The target is a YwqJ-related putative deaminase from Streptomyces, possibly a single domain of the full protein. Its site combines a loop running through P60, M61 and G64 with a helix bearing K109, A110 and R113; D23, F24 and K98 also contribute.

That is too small a risk to leave ambiguous by position alone, so the two chains are given here.

Target: MVHNCGEASLEAQADACEIRGSDFAAEYESRSGHVYRSDNKEPVTASDDMAEIFDQQAHPMNGGCAEMQCLSKAYAREGEPGIRGGNMSTVHVSDTPKGDHGAPATPCKACQRVMDSLGVNY

Starting binder, a 78-residue helical minibinder: MSWPQADSMADILLKEDKPDKREMGKVIKEILNKIDGASDEIQDIVLEEIDDVIGAKLPVAEMVKVLKKVNKKADNLL

Here is the predicted structure of the unmutated complex.
Amino acid sequence: MVHNCGEASLEAQADACEIRGSDFAAEYESRSGHVYRSDNKEPVTASDDMAEIFDQQAHPMNGGCAEMQCLSKAYAREGEPGIRGGNMSTVHVSDTPKGDHGAPATPCKACQRVMDSLGVNY
Amino acid sequence: MSWPQADSMADILLKEDKPDKREMGKVIKEILNKIDGASDEIQDIVLEEIDDVIGAKLPVAEMVKVLKKVNKKADNLL
Repeated sequence: MVHNCGEASLEAQADACEIRGSDFAAEYESRSGHVYRSDNKEPVTASDDMAEIFDQQAHPMNGGCAEMQCLSKAYAREGEPGIRGGNMSTVHVSDTPKGDHGAPATPCKACQRVMDSLGVNY
Repeated sequence: MSWPQADSMADILLKEDKPDKREMGKVIKEILNKIDGASDEIQDIVLEEIDDVIGAKLPVAEMVKVLKKVNKKADNLL
């Protein structure tokens, strides 16, 4: 399913993330309408509660992907309700054989497992 | 999964306190170095196998064992 949130906004985010040297940029809109953004090179620290969620799903990177960092930001602001049922959009940063700069990207399978368990659409 | 995506994941794993995660990062780096310069088709096959391992609900030690098999299997594709 294609997310309708912020495609032009995500391309602008991808432009900014390219300077950091990122491979992916993500935007998460929670059910309450708050928007969280991250990329796979941003140093985001998951709370103990988020780390436990990642461990329960056997996510080996301890939540270091762009998508998981967005969820960590949502958890910090809204708690557990913030990480359930929202919409995640991930895009490529820079042109790659898998997609052009700003084009939708498929999350890695560990991120998919976490998002599936939380009912997050991606 | 792309080559740079897997490379970034390995970087994260190499910084972890747990030895199994550091070993996972090391094995991923070995696989990536092996397929560097290979055709897109070969890279896609190997990178998808890496993604399958990280997507399995396994303890990290078991992921490492499977990744070592992927590493050896990659020799047959090259």

All structures here are predicted, and every change in binding is computed from them rather than measured. Mutations are always in the binder. Each mutant is made from, and compared with, the best design so far, called the incumbent.

## Mutant 1

With P4->E, predicted binding is unchanged. Proline and glutamate both merely graze target D23 from the binder's first helix, so little is gained or lost. The starting design remains the incumbent.

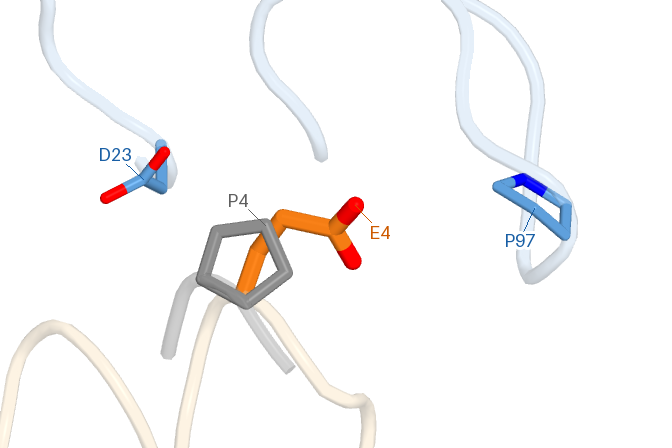
P4->E near target D23 and P97, with the old side chain gray, the new one orange and target residues blue. Here and below, any dashes link polar atoms that lie close in one sampled model; the text counts only contacts that most of the models share.

## Mutant 2

Q5->L, I12->R and E16->R together rank far lower. In the incumbent, binder Q5 rests on target F24, I12 lies against target M61 and G64, and E16 skims target M61 and N62. The mutant has no reliable predicted placement. Arginine may suit I12's nonpolar contact poorly, but the mutations cannot be separated.

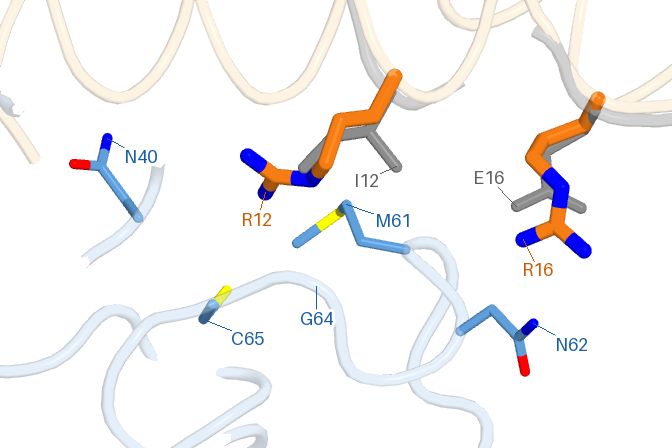
I12->R and E16->R overlaid on the incumbent's pose, with target N40, M61, N62, G64 and C65.

## Mutant 3

Q5->E, D44->E and A56->S give what is expected to be a weaker binder. Binder E5 still meets target F24, E44 keeps the salt bridge to target K98, and S56 adds a backbone hydrogen bond to target R113. These contacts do not explain the decline.

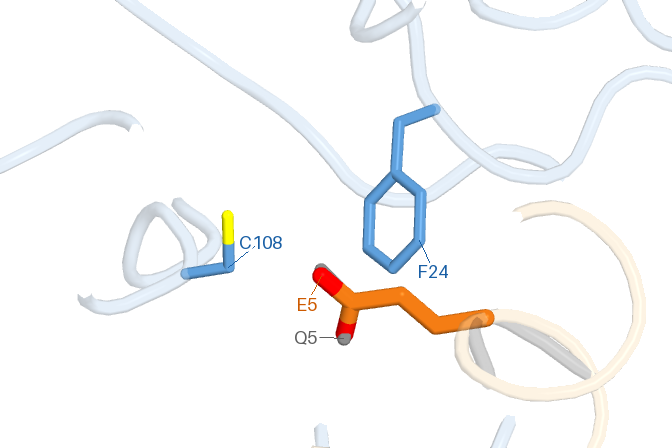
Q5->E beside target F24 and C108.

## Mutant 4

After M9->F, K21->S and L58->A, the modelled interface deteriorates. In the binder's first helix, F9 keeps methionine's contacts with target M61 and C108 and also reaches C65. Loop position 58 stays marginal. In helix 2, serine loses K21's hydrogen bond to the backbone of target P60, a plausible cost of a much shorter side chain.

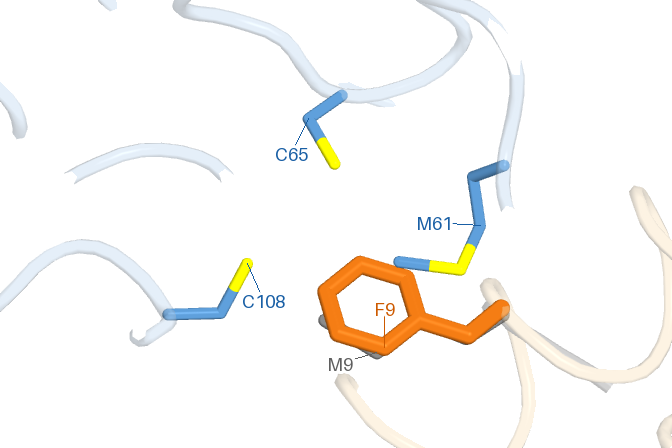
M9->F with target M61, C65 and C108.

## Mutant 5

S8->E alone reduces predicted binding. The binder's serine, in helix 1, hydrogen-bonds to target D23 and K41. Glutamate makes a salt bridge with K41 but gives up D23. A hydroxyl can serve both partners, whereas a carboxylate probably repels the aspartate.

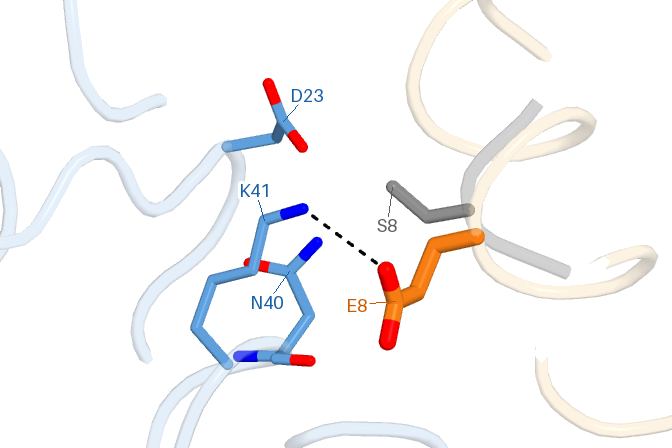
S8->E among target D23, N40 and K41.

## Mutant 6

The combination E16->Y, E48->N and G55->A ranks far lower. Binder Y16 gains packing on target M61 and a hydrogen bond to its backbone, while A55 touches target K109 and retains the backbone bond to R113. However, neutral N48 loses the salt bridge to K109, and binder S8 and I12 let go of target K41 and G64, respectively. These losses may outweigh the additions.

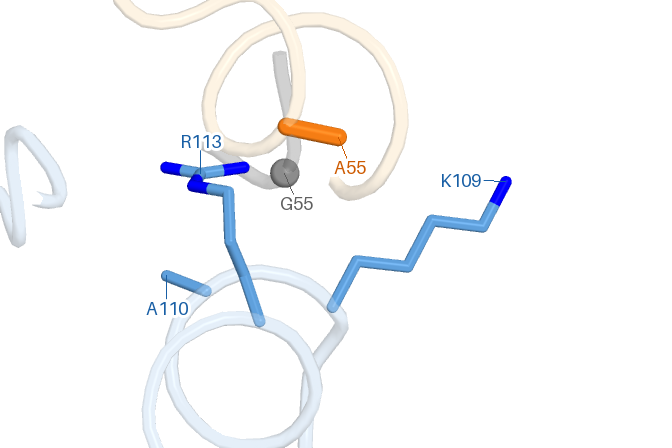
G55->A next to target K109, A110 and R113.

## Mutant 7

With K21->L, G55->Y and V60->M, predicted binding falls sharply. Binder K21 had bonded to the backbone of target P60, V60 had brushed that proline, and G55 had made a backbone bond to target R113. The mutant's position is too uncertain to read new contacts. Leucine cannot replace lysine's hydrogen bond, and tyrosine may crowd the end of helix 3, but neither explanation is isolated.

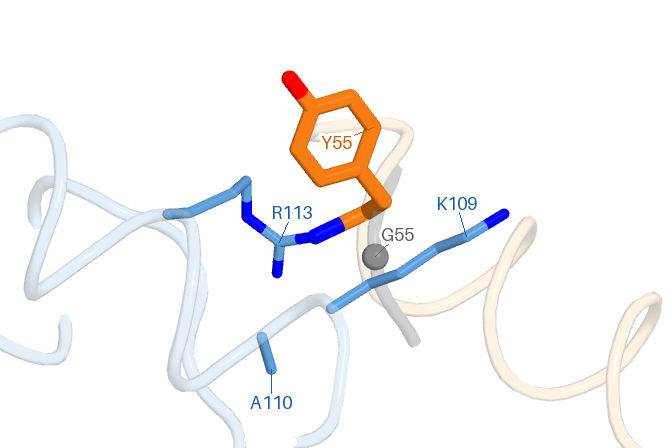
G55->Y with target K109, A110 and R113.

## Mutant 8

Q5->L, E48->S and D52->S yield a weaker predicted binder. Binder L5 lies on target F24 as glutamine did. The serines in helix 3 surrender the salt bridges to target K109, and binder S8 loses its bonds to target D23 and K41. Removing negative charge around the lysine is a likely contributor.

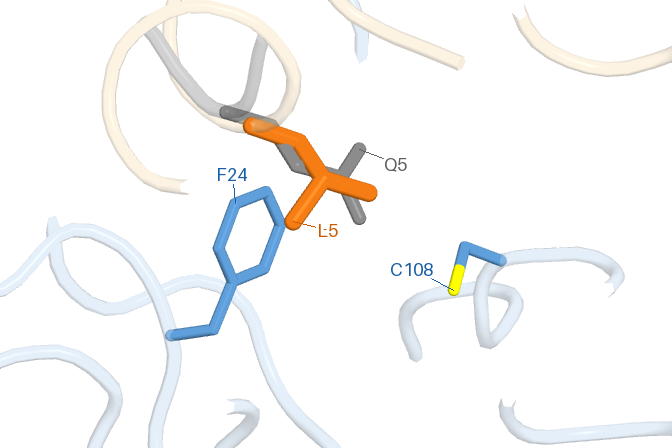
Q5->L beside target F24 and C108.

## Mutant 9

On its own, M63->S makes the modelled interface deteriorate greatly. The methionine reaches from binder helix 4 onto target P60; serine makes no lasting contact. Binder S8 also loses target K41. The proline ring appears to need a long nonpolar partner here, though methionine may support the binder's fold too.

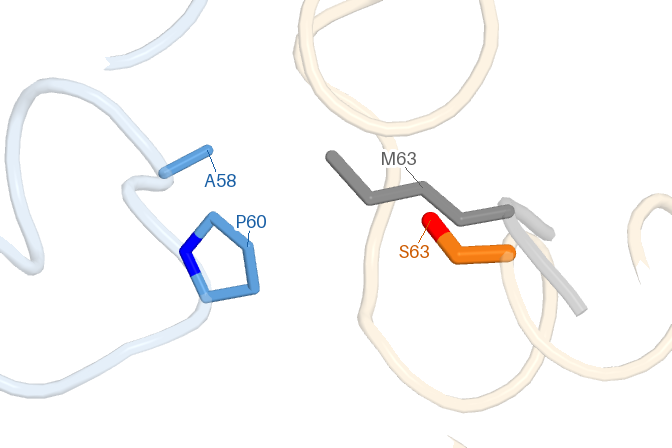
M63->S opposite target A58 and P60.

## Mutant 10

I12->F improves predicted binding. From binder helix 1, phenylalanine keeps isoleucine's contacts with target M61 and G64 and extends to G63. Glycines leave their backbone exposed, which probably suits a broad, flat ring. Binder V60 also settles against target P60, although binder L13 leaves it and S8 loses target K41. This mutant becomes the incumbent.

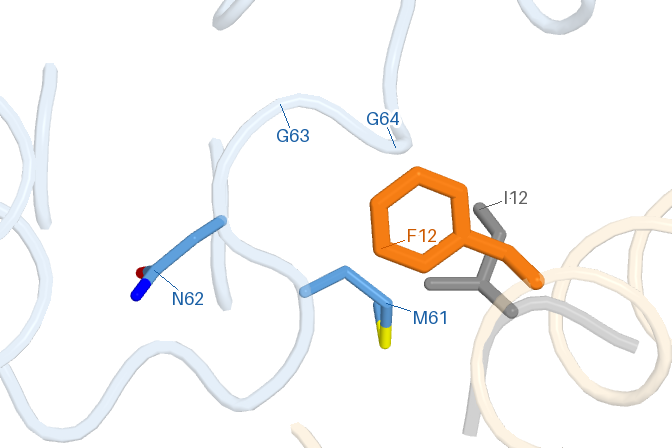
I12->F against target M61, N62, G63 and G64.

## Mutant 11

P4->E, now alongside F12, ranks about level with the incumbent. Either side chain again only grazes target D23, and the mutation is not kept.

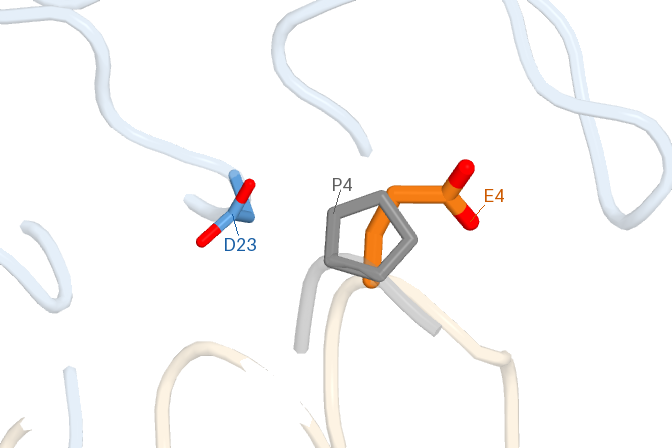
P4->E near target D23.

## Mutant 12

K57->A, L58->A and M63->Q reduce predicted binding. In the binder's loop, A57 keeps target R113 but loses lysine's contact with target Q57, while position 58 remains peripheral. Binder Q63 only skims target A58 and P60. That fits a preference for nonpolar packing at position 63, though the shortened loop residues may share the blame.

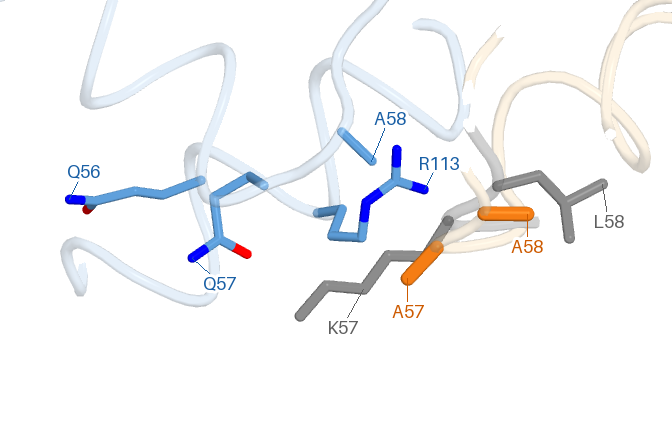
K57->A and L58->A with target Q56, Q57, A58 and R113.

## Mutant 13

D44->T, D52->S and L58->Y are expected to make a much weaker binder. Binder T44 loses the salt bridge to target K98. S52 offers target K109 a hydrogen bond in place of a charge pair, and binder E48 loses its bridge to K109 as well. Binder Y58 hardly engages target A58. Lost charge complementarity along helix 3 is again a likely cause.

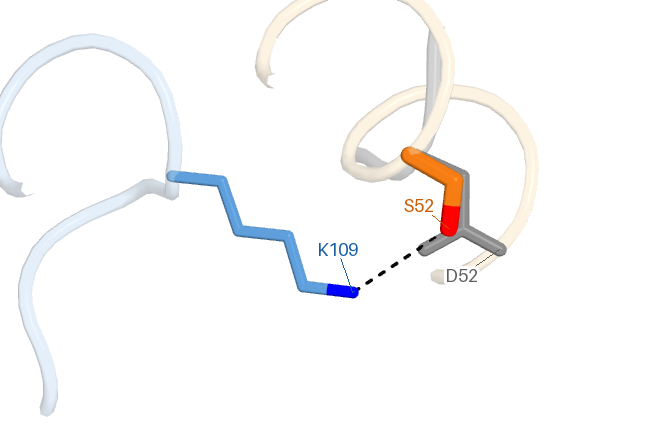
D52->S facing target K109.

## Mutant 14

I54->V leaves predicted binding essentially unchanged. The smaller residue in binder helix 3 still sits against target P60 and A110, although the backbone hydrogen bond to R113 drops out. Isoleucine's extra carbon seems dispensable, but the incumbent stays.

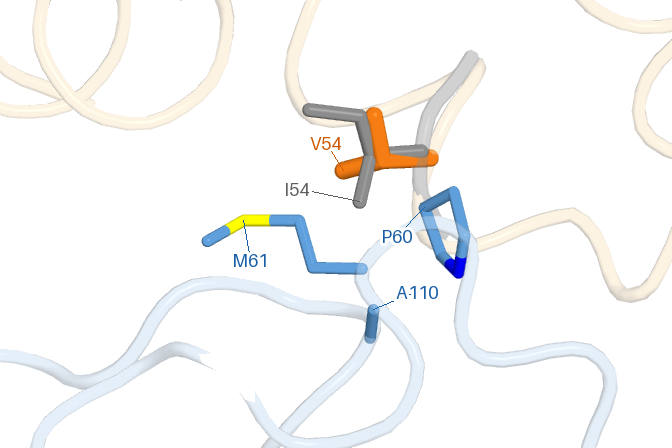
I54->V with target P60, M61 and A110.

## Mutant 15

M9->E ranks far lower. The binder's methionine lies against target M61 and C108; glutamate retains only M61. Neighbouring contacts shift, with binder V60 leaving target P60 and binder L13 reaching it. Placing a charge against this nonpolar patch probably costs hydration without supplying a compensating partner.

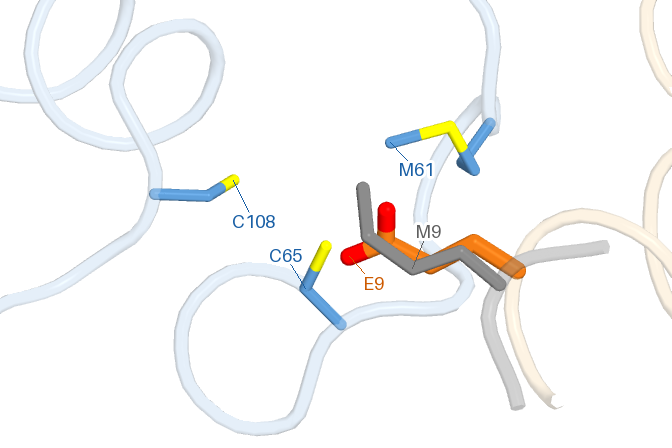
M9->E beside target M61, C65 and C108.

## Mutant 16

With P4->E, D7->R and I54->V, the modelled interface improves. Binder D7 had no stable target contact, but R7 forms a salt bridge with target D23. Binder E4 now rests on target F24 and T96, and Q5 bonds to the backbone of target T106. Binder V54 keeps target A110 and the backbone bond to R113 but loses P60.

Since P4->E and I54->V were each neutral alone, the arginine's charge pairing is the likeliest source of the gain. It is never tested alone, however, and the mutations may cooperate. All three are carried forward.

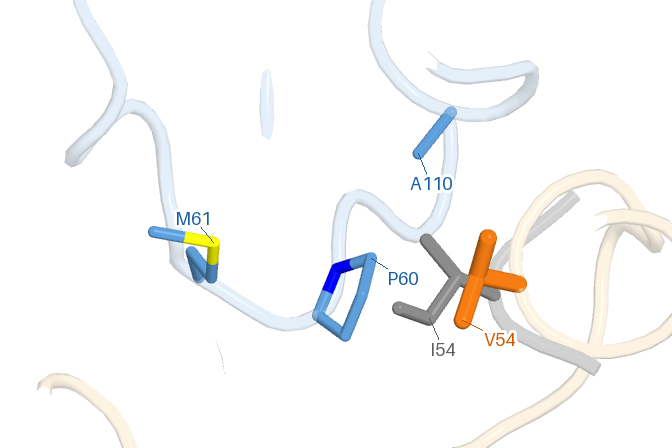
I54->V near target P60, M61 and A110.

## The resulting design

Mutant 16 is the best overall, carrying P4->E, D7->R, I12->F and I54->V. It ranks far above the starting design, and its interface is predicted with confidence.

Final binder: MSWEQARSMADFLLKEDKPDKREMGKVIKEILNKIDGASDEIQDIVLEEIDDVVGAKLPVAEMVKVLKKVNKKADNLL

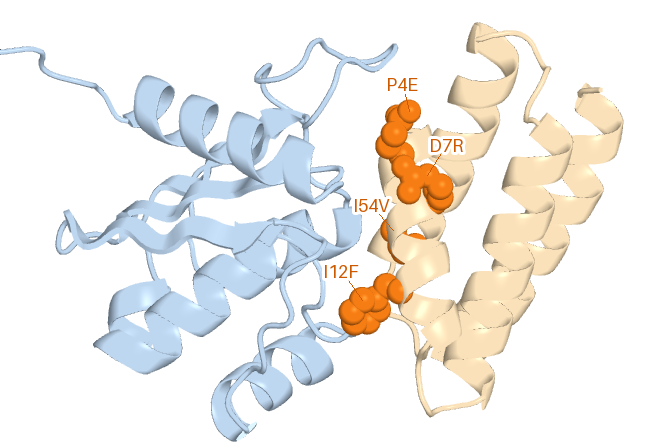
The final complex, with the target pale blue, the binder pale orange and side chains that differ from the start as orange spheres.

## What this target wants

The predictions favor nonpolar cover for the target's P60 and M61 loop. Binder M9, F12 and M63 have the clearest support, each from a single mutation, while L13, M24 and V60 complete the packing. Position 12 benefits from an aromatic ring, and position 54 accepts isoleucine or valine.

Around this patch, they favor complementary charges: binder D44 facing target K98, E48 and D52 facing target K109, and R7 facing target D23. Binder K21 bonds to the backbone of target P60, and the binder's backbone at positions 54 to 56 engages target R113. Support for these choices comes from contacts and combined mutations, so it is less direct.

The predictions argue against glutamate at binder position 8 or 9 and against a small polar residue at 63. More tentatively, they discourage neutralizing the acids of helix 3, replacing K21, putting arginine at 12 or enlarging G55.